# A nanobody against a Vibrio Hpt domain-containing protein

A lone tyrosine was the only aromatic residue in the helical site studied here, on an Hpt domain-containing protein from Vibrio. The binder was a 117-residue nanobody. All structures and outcomes came from a model's predictions, and no binding was measured.

Target sequence: MSNTEFPILDQNVVDQVVSDTGIEILPLLIDSYLDESKIRLGNIAQAVESKDGETLEFEVHTLGSTSLAIGVEALGRLSRQIEHLCLEGKHDEAFALYPQVSELAERSHSALQTLKQGL

Starting nanobody: QVQLQESGGGLVQPGGSLRLSCAASGSIDSRDFIGWYRQAPGKQREPVAISVSEREPWYAEPVKGRFTISRDNAQNKVYLQMNSLKPEDTAVYYCWLIPMPSLRQSWGQGTQVTVSS

Predicted structure:
Amino acid sequence: MSNTEFPILDQNVVDQVVSDTGIEILPLLIDSYLDESKIRLGNIAQAVESKDGETLEFEVHTLGSTSLAIGVEALGRLSRQIEHLCLEGKHDEAFALYPQVSELAERSHSALQTLKQGL
Amino acid sequence: QVQLQESGGGLVQPGGSLRLSCAASGSIDSRDFIGWYRQAPGKQREPVAISVSEREPWYAEPVKGRFTISRDNAQNKVYLQMNSLKPEDTAVYYCWLIPMPSLRQSWGQGTQVTVSS
């Protein structure tokens, strides 16, 4: 029934983070997420290039968990999809999704920069 | 999940100083958020000082210039040096940590700081 496309940012999760930690912390969390996700994305790119399914599984698990926790919904969900493929041994299918991860990550990072600038 | 234990609270006169300590049960990574929140009677818990990586620490406006956060990653500790204390600083002070990859926050049990004549 529902469209499988998720929003770039889930405002309900962002609001919950603000409620839990205070609005003052959100820019700091965004900056740290941007730094962390860039590291994860670099590791993902290398795992795909070297056909390393084990490393890919670990890195998309980490990226997925961190993304969903701060409300980066679409990227977090795509990461979960890739993790599921890795867990099922469908590594070629998982590798094939990397271009979508790369593109979605750019959009997600732009959305976070915009959110931070409006604070 | 990391466990946090605060120490160093107490009763002090206005203008005095205290140094709070927070010991973490596990390794503190340079990328972790570590800091201090406080909750005064009848008020919401608010952030006081936050340290992450090599960035300049963040301080709430009422404490700028009086409080200094520092961390000792080798000993898995973070400190809050509180100078020029005012009655308005009276609160329970909580150590707080968010590990970067998981973002699952942990809180200490709190230590009471009372500034009174």

Each trial mutated the running best and was compared with it. Residues are numbered sequentially along each chain, rather than by an antibody scheme.

## CDR1, CDR3 and the nonpolar surface

Trial 1 changed the binder's Phe33 to Ile and Ile98 to Leu. Phe33 had rested against the target's Leu28, Leu29 and Ser32, while Ile98 had grazed its Thr21 and Leu29. The pair was predicted to bind more tightly and became the running best. Ile33 kept the contacts with Leu29 and Ser32, Leu98 brushed Leu29, and the binder's Val52 reached Leu28. Neither mutation could be credited alone.

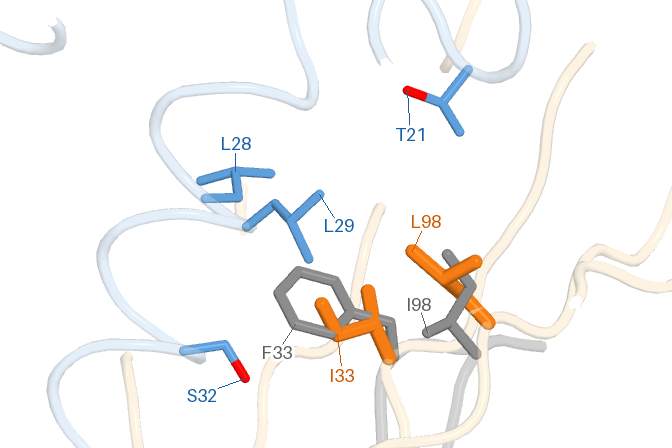
Phe33 to Ile and Ile98 to Leu by target Thr21, Leu28, Leu29 and Ser32, with old side chains gray, new ones orange and target residues blue. Throughout, dashed lines are the polar contacts of just the one model drawn; some don't hold up in repeat predictions, and the text doesn't count them.

Trial 2 changed Leu103 to Phe in CDR3, where the leucine had met the target's Ala69 and Ile70. The modelled interface improved, and the mutation was carried forward. Phe103 kept both partners and added Thr66, so the broader ring probably covered this largely nonpolar patch more fully.

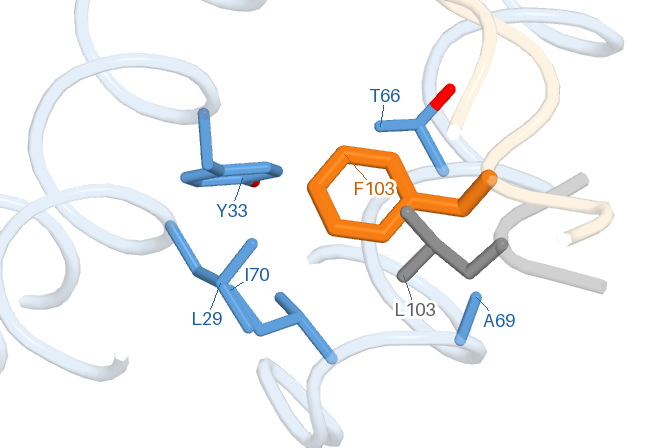
Leu103 to Phe among target Leu29, Tyr33, Thr66, Ala69 and Ile70.

## CDR2 and its neighbours

In trial 3, Ile50, only lightly in contact with the target's Ile25, was changed to Phe. This design was expected to be a much weaker binder and was dropped. Phe50 reached the target's Glu24, Ile25 and Leu28, but the binder's Pro47 and Trp58 lost Ile25. The ring may have crowded out its neighbours.

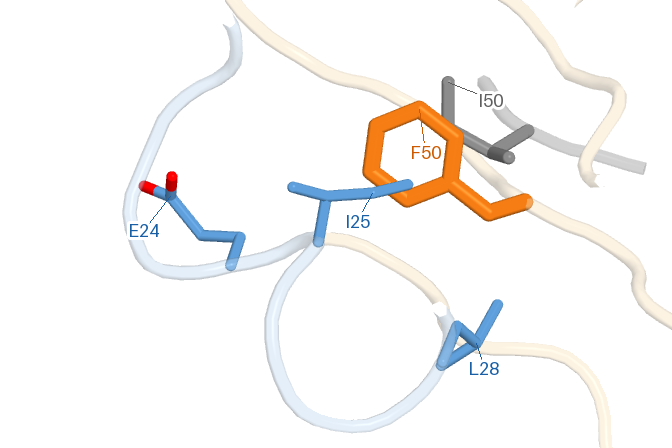
Ile50 to Phe beside target Glu24, Ile25 and Leu28.

Trial 4 changed Arg55 to Ser, at a position that had formed salt bridges with the target's Asp31 and Asp35. Predicted binding was about the same, and the running best stood. Ser55 made no lasting contact. The bridges apparently added little, perhaps because water competes well for exposed charges.

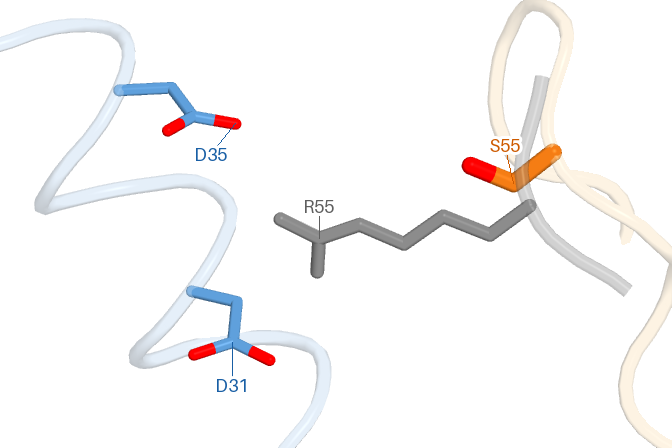
Arg55 to Ser near target Asp31 and Asp35.

Trial 5 took the same aspartate-bridging residue and changed Arg55 to Pro. The modelled interface neither improved nor deteriorated appreciably, so arginine stayed. Pro55 also had no stable partner, suggesting that this position tolerated both the lost charge and a stiffer backbone.

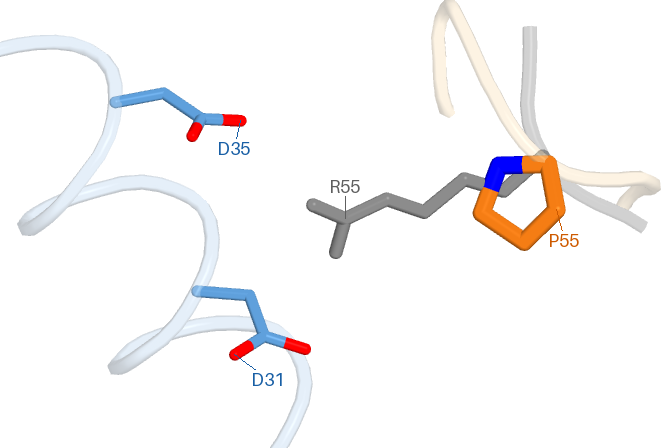
Arg55 to Pro near target Asp31 and Asp35.

Trial 6 changed the binder's Ile33 to Tyr and Trp96 to Phe. Ile33 had skimmed the target's Leu28, Leu29 and Ser32, and Trp96 had lain against Thr21 and Ile25. The pair was predicted to bind far more weakly and was discarded. The new tyrosine met Ile25 and Leu29, while Phe96 kept only Thr21. Either a hydroxyl among nonpolar residues or the smaller ring at 96 could have been responsible.

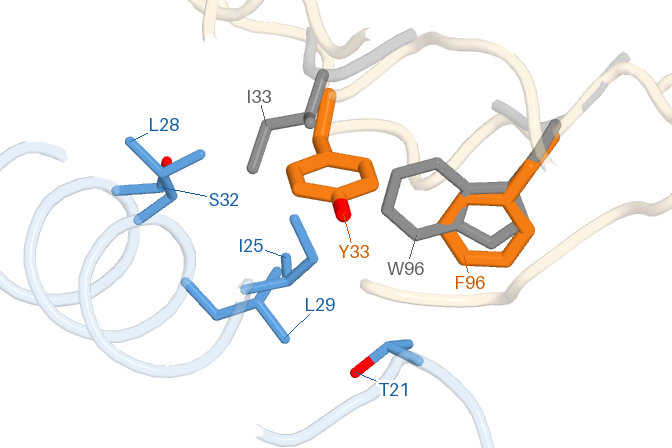
Ile33 to Tyr and Trp96 to Phe by target Thr21, Ile25, Leu28, Leu29 and Ser32.

Trial 7 changed Trp58 to Phe and Met100 to Phe. The tryptophan had covered the target's Glu24, Ile25 and Leu28, and the methionine its Ser32 and Glu36. The modelled interface deteriorated, and neither mutation was kept. Phe58 no longer reached Leu28, and Phe100 lost Ser32. Reduced coverage was a plausible cause, though the two effects were not separated.

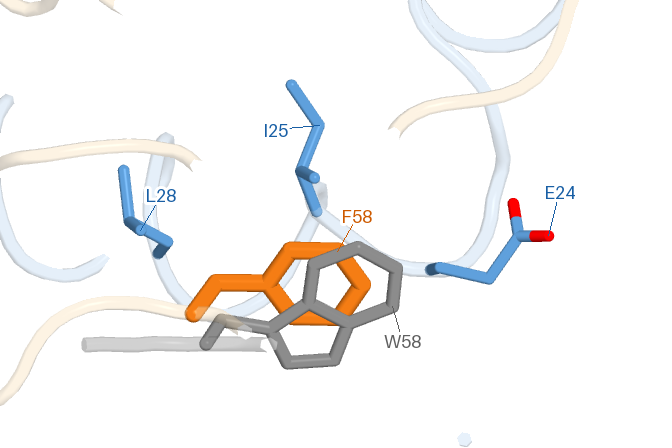
Trp58 to Phe beside target Glu24, Ile25 and Leu28.

Trial 8 changed Ile50 to Tyr, again replacing a faint contact with the target's Ile25. A weaker binder was expected, and isoleucine remained. Tyr50 met Ile25 and Leu28 and hydrogen-bonded to the backbone of Glu24, but the binder's Pro47 and Trp58 again lost Ile25. The hydrogen bond may have offset part of the ring's cost.

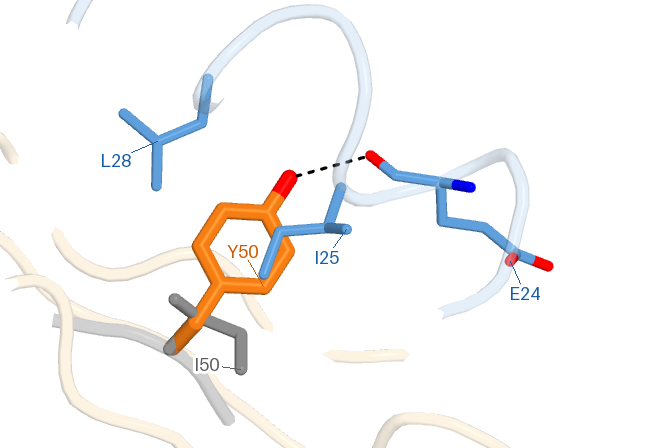
Ile50 to Tyr beside target Glu24, Ile25 and Leu28.

Trial 9 changed Arg55 to His and Leu98 to Gln. The arginine had paired with the target's Asp31 and Asp35, and the leucine had brushed Leu29. The design was predicted to bind more weakly and was set aside. His55 held no steady contact, while Gln98 still grazed Leu29. Since other replacements at 55 had been neutral, a polar amide beside the target's leucine was the likelier, though unproven, cause.

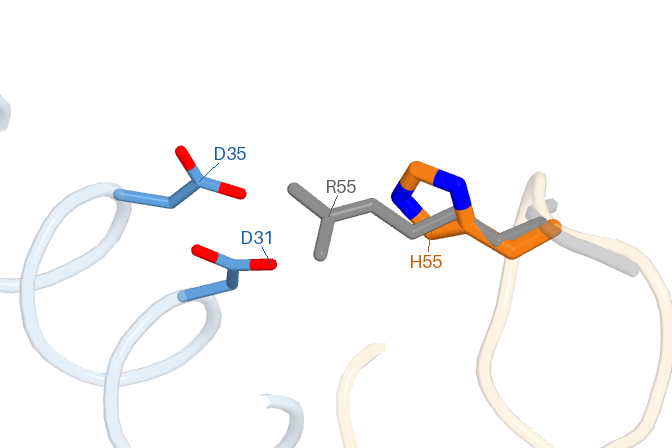
Arg55 to His near target Asp31 and Asp35.

## The CDR3 loop and position 50

Trial 10 changed Pro101 to Leu. The proline had touched the target's Glu36 and Thr62, and its backbone had hydrogen-bonded to Thr66. The modelled interface improved, making this the running best. Leu101 retained only Thr62, so the contacts did not explain the gain. Removing proline's constraint may have let the loop settle differently.

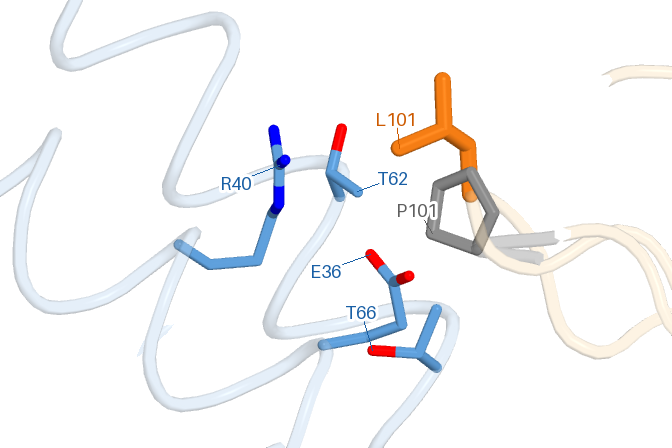
Pro101 to Leu among target Glu36, Arg40, Thr62 and Thr66.

Trial 11 changed Phe103 to Leu, where the ring now lay against the target's Tyr33, Thr66 and Ile70. Binding was predicted to weaken, so phenylalanine stayed. Leu103 met Leu29, Ala69 and Ile70 instead, and the binder's Tyr37 lost its packing with the target's Thr21. As in trial 2, the ring seemed to fill this patch better.

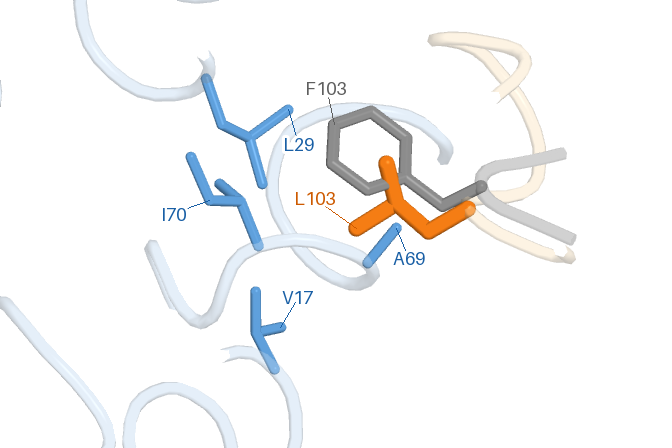
Phe103 to Leu by target Val17, Leu29, Ala69 and Ile70, with the old binder overlaid on the new pose.

Trial 12 changed Ile50, by now settled against the target's Ile25 and Leu28, to Asn. The modelled interface deteriorated sharply, and the mutation was dropped. Asn50 touched the same residues, which pointed to chemistry: an amide pays to shed water, and these hydrocarbon side chains offer no hydrogen bonds in return.

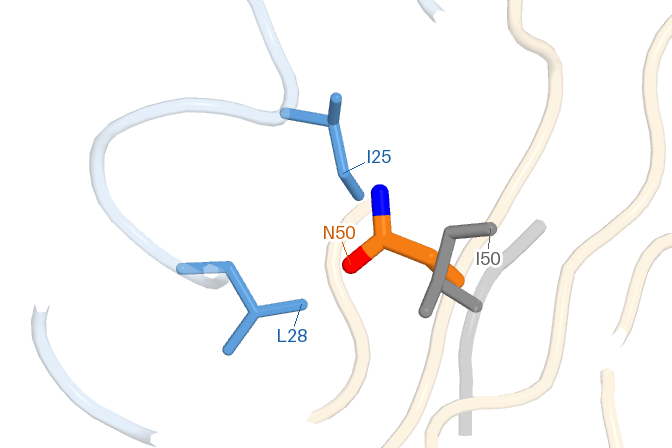
Ile50 to Asn beside target Ile25 and Leu28.

Trial 13 combined Leu101 to Ala with Phe103 to Leu. Leu101 had contacted the target's Thr62, and Phe103 its Tyr33, Thr66 and Ile70. The result was expected to be a far weaker binder and was not kept. Ala101 only skimmed Thr66, while Leu103 met Thr66, Ala69 and Ile70. The decline exceeded that of trial 11, suggesting that side-chain bulk at 101 also mattered.

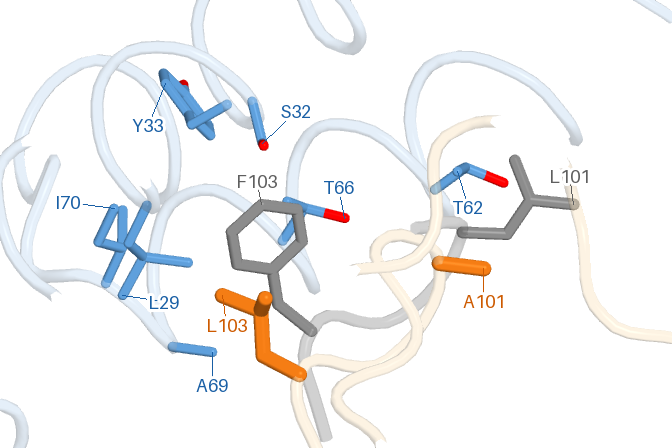
Leu101 to Ala and Phe103 to Leu among target Leu29, Ser32, Tyr33, Thr62, Thr66, Ala69 and Ile70.

Trial 14 paired Ser102 to Phe with Phe103 to Leu. The serine had lightly touched the target's Ser65, Thr66 and Ala69, next to the ring's contacts with Tyr33, Thr66 and Ile70. This pair was predicted to bind much more weakly and was discarded. Phe102 found no stable partner, and Leu103 sat as in trial 11. The added loss suggested that a bulky residue suited 102 poorly.

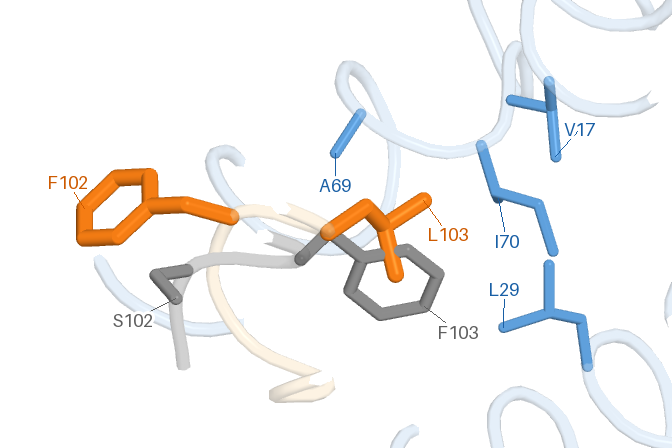
Ser102 to Phe and Phe103 to Leu by target Val17, Leu29, Ala69 and Ile70, with the old binder overlaid on the new pose.

Trial 15 changed Phe103 to Ile, at the same spot against the target's Tyr33, Thr66 and Ile70. The modelled interface deteriorated greatly, and the running best stood. Ile103 met Leu29 and Ala69 but none of the ring's partners. Branching close to the backbone may have made it a poorer fit than leucine.

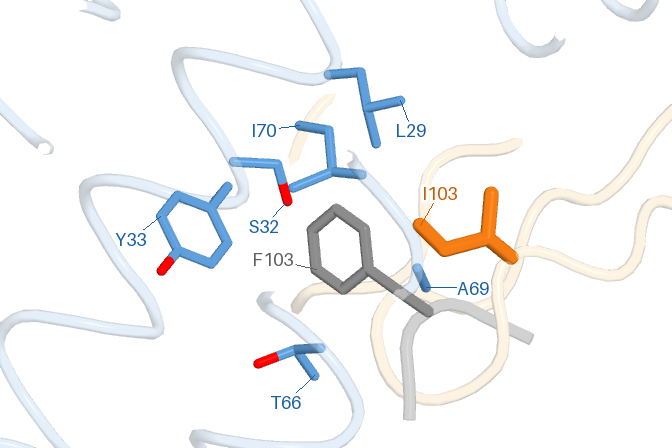
Phe103 to Ile among target Leu29, Ser32, Tyr33, Thr66, Ala69 and Ile70.

## CDR1 position 33 and CDR3 position 102

Trial 16 changed the binder's Ile33, then resting on the target's Leu28, to Trp. A much weaker binder was expected, and the mutation was dropped. Trp33 spanned Leu28, Leu29 and Ser32, but the binder's Ile50 and Val52 both lost Leu28. The double ring was probably too large to share that surface.

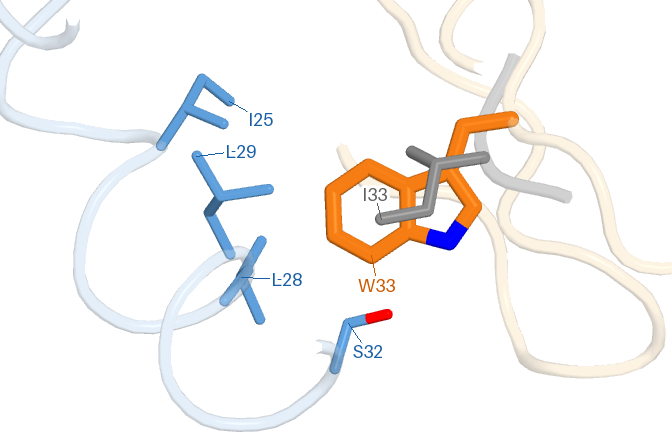
Ile33 to Trp beside target Ile25, Leu28, Leu29 and Ser32.

Trial 17 changed Ser102 to Val, replacing glancing contacts with the target's Ser65, Thr66 and Ala69. It was predicted to bind more weakly, so serine stayed. Val102 had no lasting contact, and the binder's Gln105 lost a hydrogen bond to the target's Asp20. As in trial 14, a larger nonpolar residue may have disturbed the loop without burying anything.

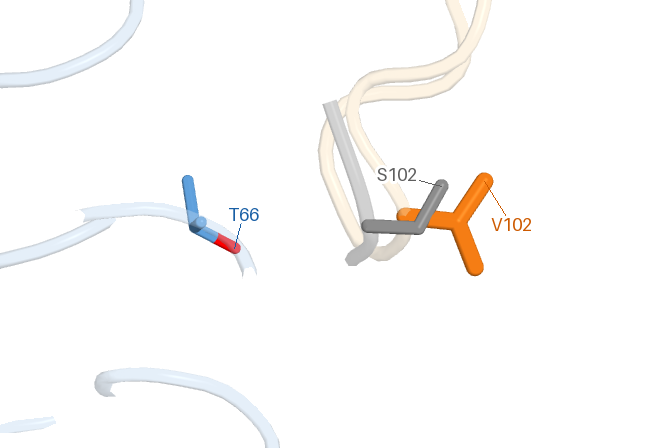
Ser102 to Val near target Thr66.

Trial 18 changed the binder's Ile33, in contact with the target's Leu28, to Phe. The modelled interface improved, and this became the running best. The restored Phe33 covered Leu28, Leu29 and Ser32 while, unlike tryptophan, leaving Ile50 and Val52 on Leu28. This suggested that Leu98 had driven the gain in trial 1, although the background had since changed.

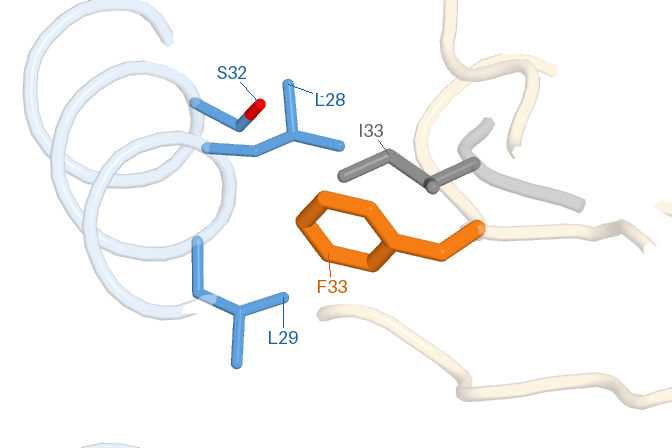
Ile33 to Phe beside target Leu28, Leu29 and Ser32.

## The resulting interface

The best design overall came from trial 18 and carried Ile98 to Leu, Pro101 to Leu and Leu103 to Phe. It was predicted to bind far more tightly than the start, with a confidently modelled interface.

Final nanobody: QVQLQESGGGLVQPGGSLRLSCAASGSIDSRDFIGWYRQAPGKQREPVAISVSEREPWYAEPVKGRFTISRDNAQNKVYLQMNSLKPEDTAVYYCWLLPMLSFRQSWGQGTQVTVSS

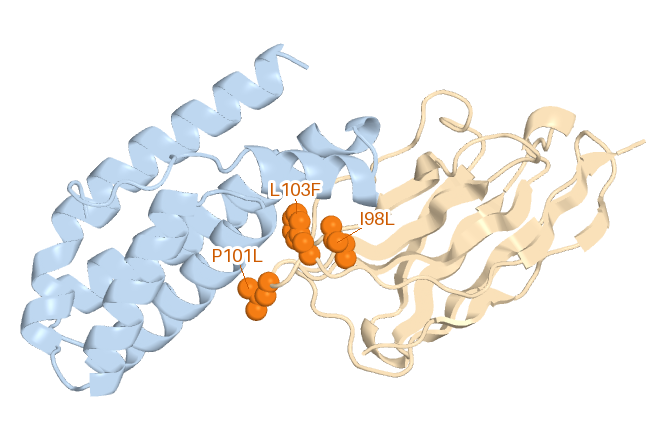
The final complex, with the target pale blue, the binder pale orange and side chains that differ from the start as orange spheres.

The predictions favored closely fitted nonpolar side chains. Over the target's Ile25, Leu28 and Leu29, they preferred Phe at binder position 33 and a compact Ile at 50. Trp58, Trp96, Leu98 and Met100 completed the surface, though these positions were tested only in pairs. In CDR3, the model favored Leu at 101, a small Ser at 102 and Phe at 103, which finished against the target's Val17, Leu29, Ala69 and Ile70. The salt bridges from Arg55 appeared dispensable.

The choices to avoid, by these predictions, were aromatic rings or Asn at 50, Trp at 33, larger nonpolar residues at 102, and Leu or Ile at 103. Extra contacts tended not to help when they came at a neighbour's expense.